# A helical minibinder against TusB

A tyrosine stood out on one helix of the target, the sulfurtransferase complex subunit TusB, at the start of a largely hydrophobic stretch that lay beside a strand.

Target sequence: MATLNIVNKSPFEKRTLEQCLSRIADDDSVLLIEDASVVAVSGTAYADQLQGSKQKVYVLSPDLAARGLAESSLLDGLTAVDYSGFVELVTTHDRVHSWL

Starting 77-residue binder: NEEEYDENSPAYMNAVEVLYFWIERLEEEKDLERKKAYFKEAKEILELFKEKLGGEEPFAEIEEELKELEEEIKEEQ

Predicted complex (target, then binder):
Amino acid sequence: MATLNIVNKSPFEKRTLEQCLSRIADDDSVLLIEDASVVAVSGTAYADQLQGSKQKVYVLSPDLAARGLAESSLLDGLTAVDYSGFVELVTTHDRVHSWL
Amino acid sequence: NEEEYDENSPAYMNAVEVLYFWIERLEEEKDLERKKAYFKEAKEILELFKEKLGGEEPFAEIEEELKELEEEIKEEQ
């Protein structure tokens, strides 16, 4: 049973990404949206955690674009999705969990 | 049968949950520009879900809530 875990807050605002990554199953996925998307393109401490994750990690590309961040700057191993790809993820996972 | 929708299917349940998540963020957002952005996203995602899954009735309540929120945004402009 695979869960799509959606995280919208940056780690500078809340600890929900940390909590998510520490608690989810290996076959779950993570989707970074809104302000959480900013960690998908940086070389911060969170970059190592994301790249080392066993889970598939996605980022919503419109949210990167809204923040002036290029998909070409995406950390290796992460996948950018547009709104159609987002809808595909939501509808093909067994469950969705939103980390507020 | 793909002509029969099942409101308890994971795909429909996930879509509805995601749309309510966007609505919650929209309702809590105080910055007008971010609120408009959440609204546009919610509308686009709603239409994509309807296109992929079919059916109108599972989304009727969400459409009504979005209509109310649109009016609130207009009043804030």

Every structure and binding outcome here came from computation, not experiment. Binder helix 2 lay along the target helix from Tyr83 to Thr91, while binder helix 1 reached across to the strand around target Val96. Each candidate carried mutations in the binder and was compared with the current lead, initially the starting design.

## Polar contacts of helices 1 and 2

The first candidate was p.Ala15Tyr/p.Glu17Ile/p.Arg25Asn/p.Glu41Pro. Binder Ala15 and Glu17 had grazed target Val90 and Val96, respectively; Arg25 had paired with target Glu34, and Glu41 had hydrogen-bonded to target Tyr83. Note: the set was expected to weaken the complex greatly. No reliable pose emerged. Proline may have disrupted helix 2, though its effect was not isolated.

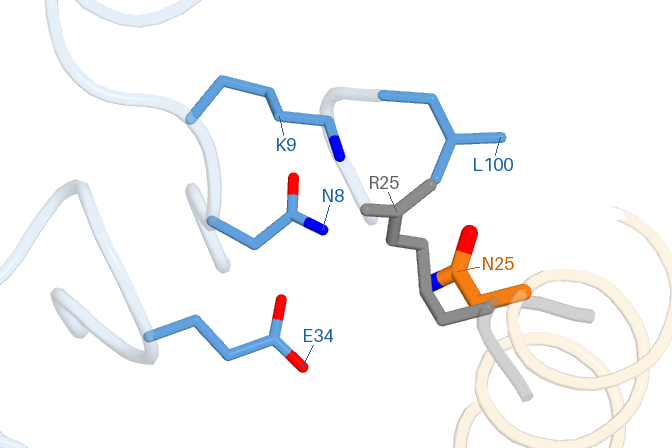
Mutation p.Arg25Asn, with the old side chain gray, the new one orange, and target Asn8, Lys9, Glu34 and Leu100 blue. Each close-up shows one of several predicted models, with close polar atoms joined by dashes; the text counts only contacts that most of the models share.

In p.Asn14Trp/p.Phe21Gln/p.Lys52Val, the asparagine had bonded to the backbone of target Val90, His93 and Val96, the phenylalanine had covered a patch including target Leu100, and the lysine had paired with target Glu88. Predicted binding verdict: much worse. The binder could not be placed confidently; perhaps tryptophan did not fit the asparagine's polar niche.

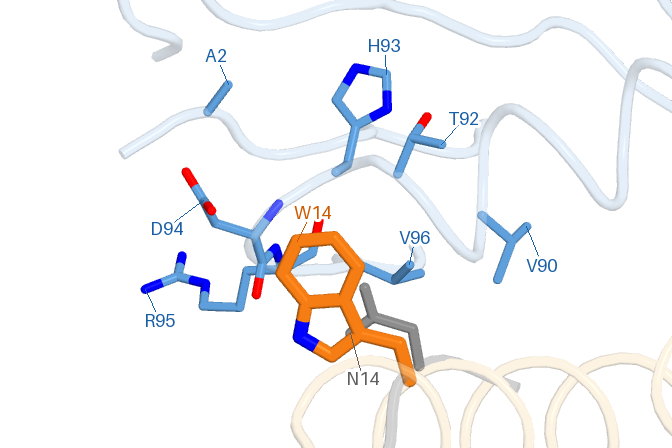
Mutation p.Asn14Trp overlaid on the earlier pose, near target Val90, His93 and Val96.

Mutation p.Tyr38Lys replaced a helix 2 tyrosine that only brushed target Glu34. Modelled engagement of the target intensified, and this became the current lead. The lysine formed a salt bridge with that glutamate, suggesting that positive charge suited the spot better than a ring.

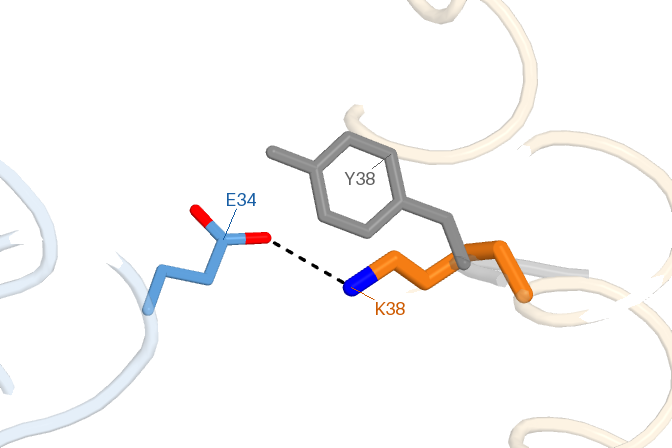
Mutation p.Tyr38Lys beside target Glu34.

## Around target Val87 and Thr91

Candidate p.Arg25Pro/p.Phe49Leu/p.Lys52His/p.Leu53Asp changed a partner of target Glu34 and three helix 2 residues that together contacted target Val87, Glu88, Val90 and Thr91. The thing to know was that it sharply weakened the predicted interaction. Binder Pro25 and Asp53 made no lasting contact, and Leu49 reached only target Val87. Lost hydrophobic cover and a proline within helix 1 were both plausible causes.

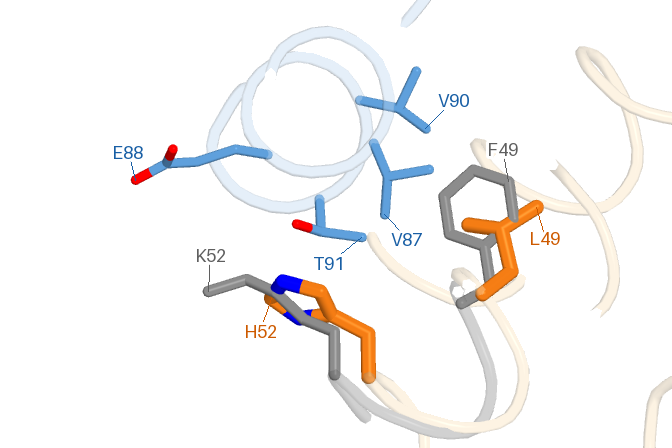
Mutations p.Lys52His/p.Phe49Leu with target Val87, Glu88, Val90 and Thr91.

Alone, p.Lys52His replaced a lysine that lay against target Val87 and Thr91 and paired with Glu88. As for this mutation, it was predicted to bind much like the current lead, which was retained. Histidine touched all three and hydrogen-bonded to target Thr91, possibly offsetting the lost salt bridge.

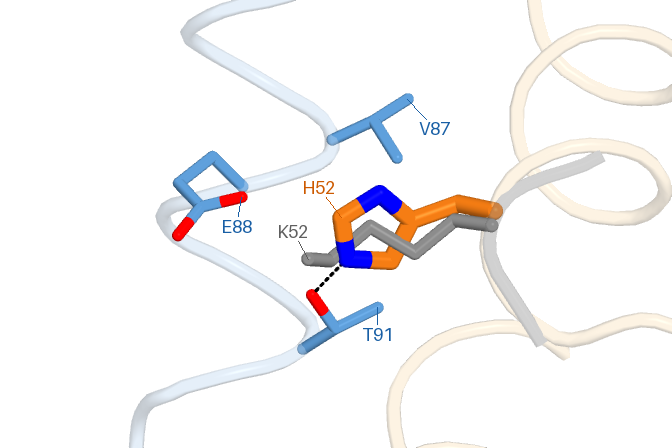
Mutation p.Lys52His with target Val87, Glu88 and Thr91.

Mutation p.Lys52Arg exchanged the same partner of target Glu88 for another cation. Once it was considered, binding was expected to stay level, and lysine remained. Arginine also traded the salt bridge for a hydrogen bond to target Thr91, so that ion pair appeared replaceable.

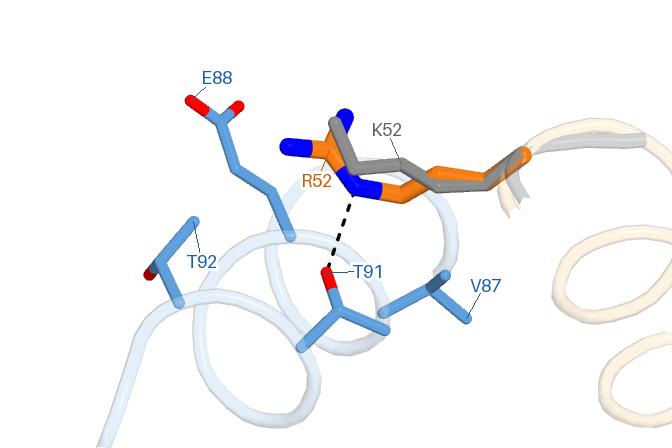
Mutation p.Lys52Arg with target Val87, Glu88 and Thr91.

## The strand at target Val96

In p.Glu3Ser/p.Glu17Gln/p.Glu68Ile, only binder Glu17 had reached the target, skimming its Val96; the others sat in a loop and helix 3. Computed engagement intensified, and all three mutations entered the current lead. Binder Gln17 hydrogen-bonded to the target Val96 backbone, while the other two stayed out of contact. An amide can donate a hydrogen bond where a carboxylate cannot, a plausible explanation that was not tested separately.

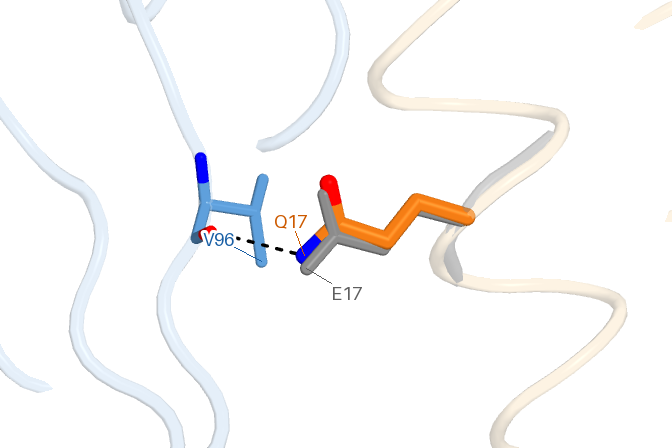
Mutation p.Glu17Gln beside target Val96.

## The hydrophobic face from target Tyr83 to Thr91

Candidate p.Lys40Glu/p.Ile45Val/p.Phe59Thr altered two noncontacting residues and a helix 2 isoleucine resting on target Tyr83 and Phe86. The main finding was a far weaker predicted interaction. Valine kept both partners, but binder Trp22 lost target Ile33 and binder Leu53 lost target Thr91. Removing the helix 3 phenylalanine may have disturbed the binder's own packing.

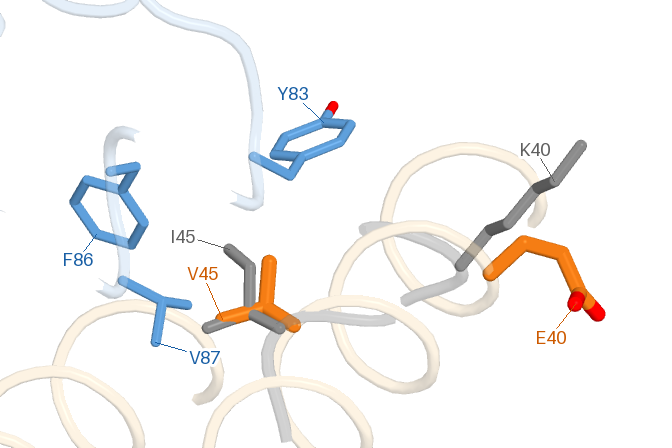
Mutations p.Ile45Val/p.Lys40Glu with target Tyr83, Phe86 and Val87.

Candidate p.Glu41Phe/p.Ile45Phe/p.Leu48Met/p.Phe49Ile changed three helix 2 neighbours of target Tyr83 and the ring spanning target Val87, Val90 and Thr91. Regarding this set, modelled binding was much looser. Binder Phe45 touched target Phe86 and Val87 but not Tyr83, and binder Ile49 kept only target Val87. Added hydrophobicity apparently could not substitute for fit.

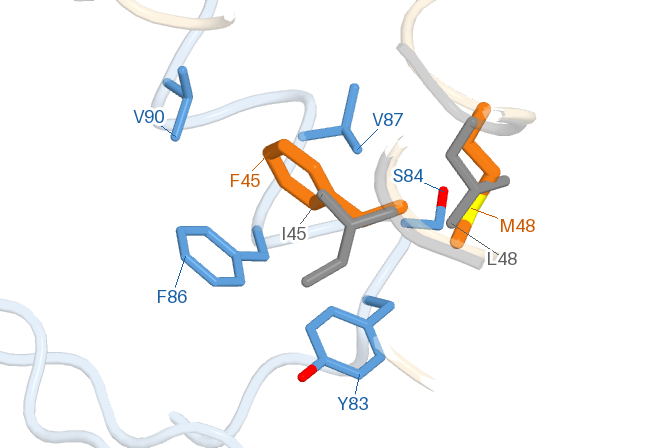
Mutations p.Ile45Phe/p.Leu48Met with target Tyr83, Ser84, Phe86 and Val87.

In p.Ala11Thr/p.Glu41Tyr/p.Leu48Tyr/p.Phe49Trp, the alanine and phenylalanine had shared target Thr91, and the other two had shared target Tyr83. With these in place, binding was expected to fall far below the current lead. No dependable pose was found; three larger aromatics may have crowded the helix face.

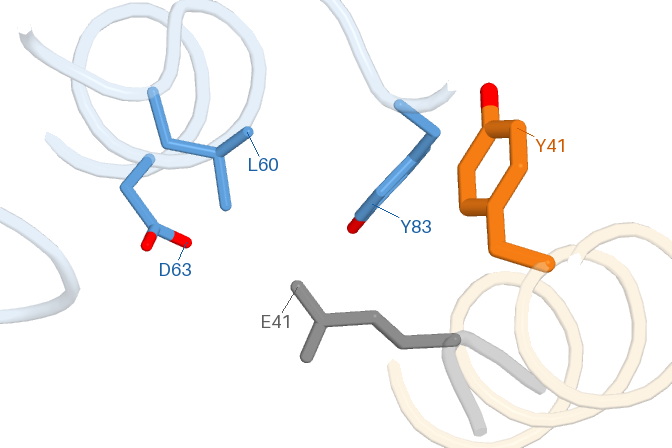
Mutation p.Glu41Tyr with target Leu60, Asp63 and Tyr83.

Next came p.Ala11Val/p.Val18Ile/p.Phe21Ile/p.Leu53Ala. Binder Ala11 and Leu53 had touched target Thr91, Val18 had met target Phe86, Val90 and Val96, and Phe21 had covered target Ser98 and Leu100. Note: the combination was expected to weaken the complex. Binder Val11 and Ile18 kept their partners, but Ile21 scarcely reached target Ser98 and Ala53 lost contact, pointing to the two shortened side chains.

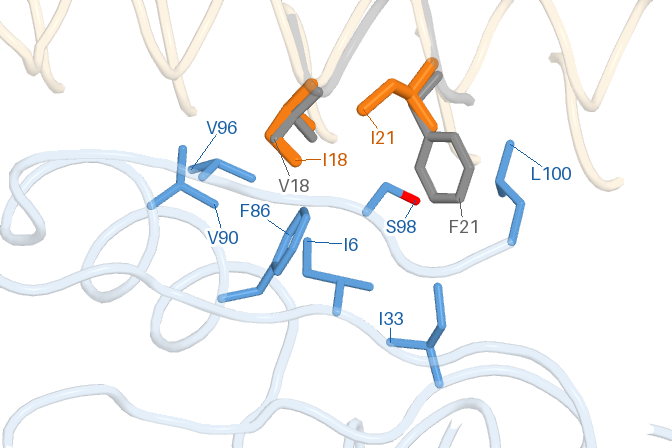
Mutations p.Val18Ile/p.Phe21Ile with target Phe86, Val90, Val96, Ser98 and Leu100.

By itself, p.Ile45Val trimmed one carbon from the side chain against target Tyr83 and Phe86. Computed binding verdict: worsened. Both contacts survived, while binder Trp22 exchanged target Ile33 for Tyr83. Valine perhaps filled the space less well among these neighbours.

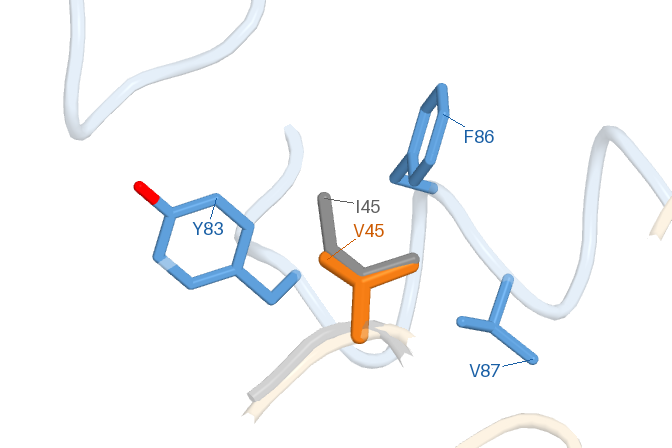
Mutation p.Ile45Val with target Tyr83, Phe86 and Val87.

## The target backbone around His93 and Asp94

Mutation p.Asn14Gln lengthened the helix 1 amide bonded to the backbone of target Val90 and His93. Predicted engagement waned. Of those bonds, glutamine kept only the one to His93, and binder Ala11 lost target Thr91. The longer amide probably could not bridge both backbone sites.

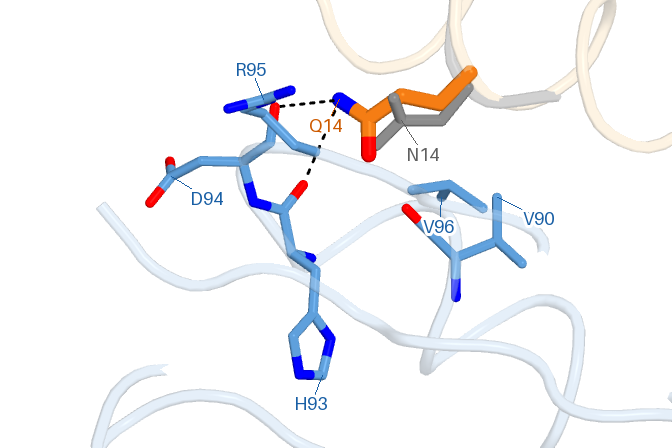
Mutation p.Asn14Gln with target Val90, His93, Arg95 and Val96.

Mutation p.Met13Arg replaced a helix 1 methionine with no stable target partner. The thing to know was that it left the modelled interaction about the same, and it was not kept. Arginine bonded to the target Asp94 backbone, a contact perhaps too exposed to add much.

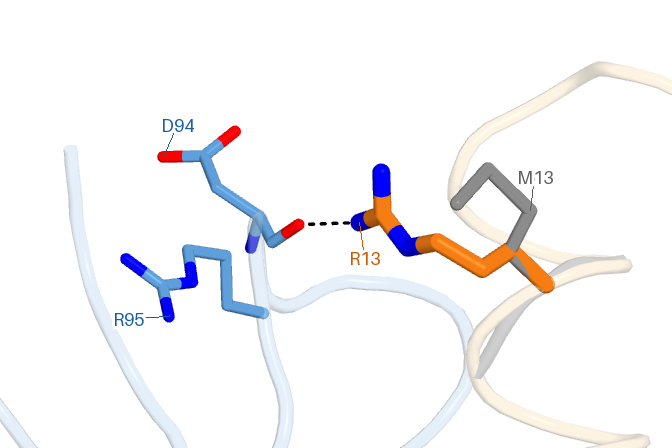
Mutation p.Met13Arg with target Asp94 and Arg95.

In p.Pro10Gly/p.Asn14Arg/p.Glu41Gln/p.Leu48Arg, the proline had grazed the target loop where the asparagine bonded. The glutamate and leucine had touched target Tyr83, the former near the like charge of target Asp63. As for this candidate, predicted binding roughly matched the current lead, which stayed. Binder Arg14 bonded to the backbone of target Val90, Thr91, His93 and Asp94, Gln41 to target Asp63 and Tyr83, and Arg48 to target Ser84. Glycine's flexibility or the loss of binder Lys38's salt bridge may have cancelled these gains.

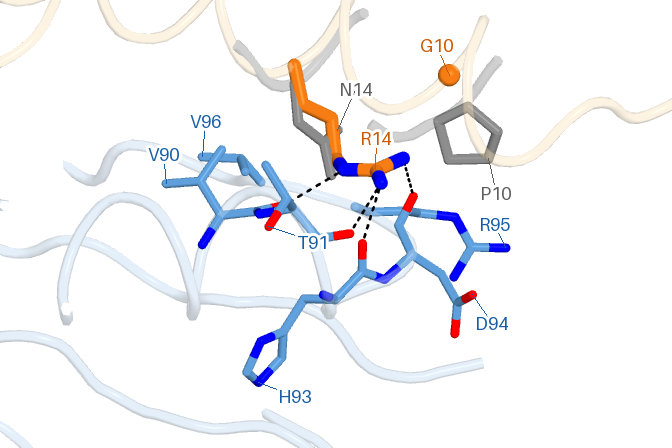
Mutations p.Asn14Arg/p.Pro10Gly with target Val90, Thr91, His93 and Asp94.

## Around target Phe86

Candidate p.Ala11Ile/p.Gln17Ser/p.Val18Ile/p.Phe49Leu changed the glutamine bonded to target Val96 and three nonpolar residues around target Phe86, Val90 and Thr91. Once these were considered, binding was expected to decrease. Binder Ser17 lost contact, Leu49 kept only target Val87, and Asn14 left target Val90, although both isoleucines retained their partners. Shorter reach at binder positions 17 and 49 was a likely contributor.

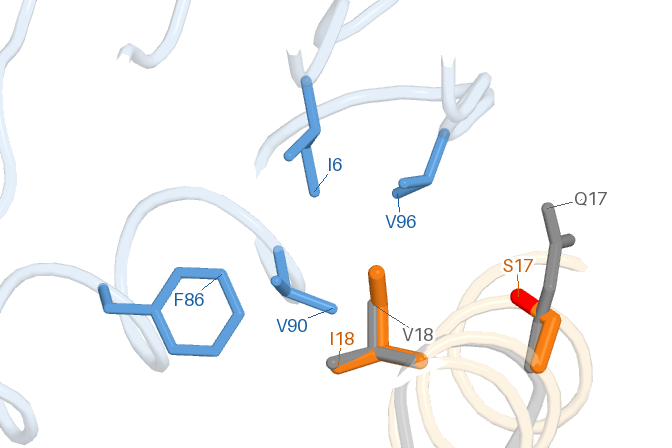
Mutations p.Val18Ile/p.Gln17Ser with target Ile6, Phe86, Val90 and Val96.

Mutation p.Ile45Thr placed a hydroxyl where isoleucine had met target Tyr83 and Phe86. Note: it was expected to weaken the complex. Threonine retained only Phe86, and a small polar group probably suited those rings poorly.

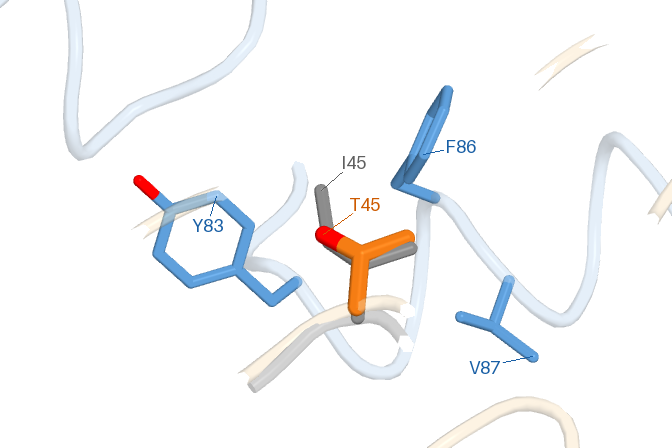
Mutation p.Ile45Thr with target Tyr83, Phe86 and Val87.

In p.Met13Arg/p.Trp22Leu/p.Glu41Gly/p.Ile45Val, the methionine had lacked a partner, the tryptophan had touched target Ile33 and Phe86, and the other two had shared target Tyr83. Predicted binding verdict: improved, making this the current lead. Binder Arg13 bonded to the target Asp94 backbone, Leu22 kept target Phe86, and Val45 met both target rings. Binder Arg34 gained a salt bridge to target Asp35, while both bridges to target Glu34 disappeared. Glycine may have relieved repulsion from target Asp63, but no single mutation could be credited. Since arginine alone had been neutral and valine alone unfavourable, context appeared to matter.

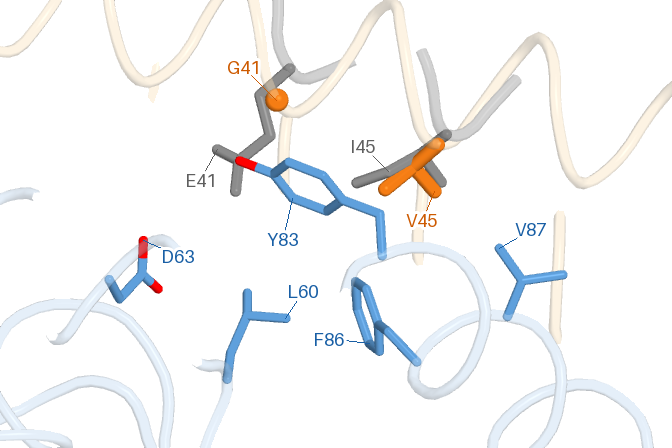
Mutations p.Ile45Val/p.Glu41Gly with target Asp63, Tyr83 and Phe86.

## The whole interface

That candidate was the best overall, with predicted binding far better than the start. It carried p.Glu3Ser/p.Met13Arg/p.Glu17Gln/p.Trp22Leu/p.Tyr38Lys/p.Glu41Gly/p.Ile45Val/p.Glu68Ile.

Final sequence: NESEYDENSPAYRNAVQVLYFLIERLEEEKDLERKKAKFKGAKEVLELFKEKLGGEEPFAEIEEELKILEEEIKEEQ

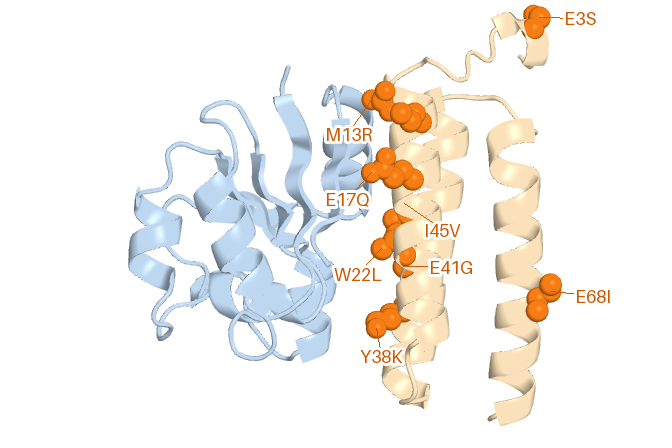
The final complex, with the target pale blue, the binder pale orange and side chains that differ from the start as orange spheres.

The predictions favored fitted hydrophobic cover of target Tyr83, Phe86, Val87, Val90 and Thr91, supplied by binder Ala11, Val18, Leu22, Val45, Leu48, Phe49 and Leu53. Every candidate that replaced binder Phe49, Leu53 or the strand-facing Phe21 fared worse, though always alongside other mutations. Binder position 45 favored an aliphatic side chain, with isoleucine ahead of valine in the direct comparison.

Along the target backbone, they favored hydrogen-bond donors: asparagine at binder position 14, with arginine tolerated in one combination, and glutamine at 17. Near target Glu34, Asp35 and Asp63, they favored a binder cation and possibly the removal of negative charge, though no particular salt bridge seemed essential. Binder position 52 accepted lysine, arginine or histidine. The predictions argued against glutamine at 14 and threonine at 45 and, less certainly, against mid-helix prolines and several bulky aromatics added together on helix 2.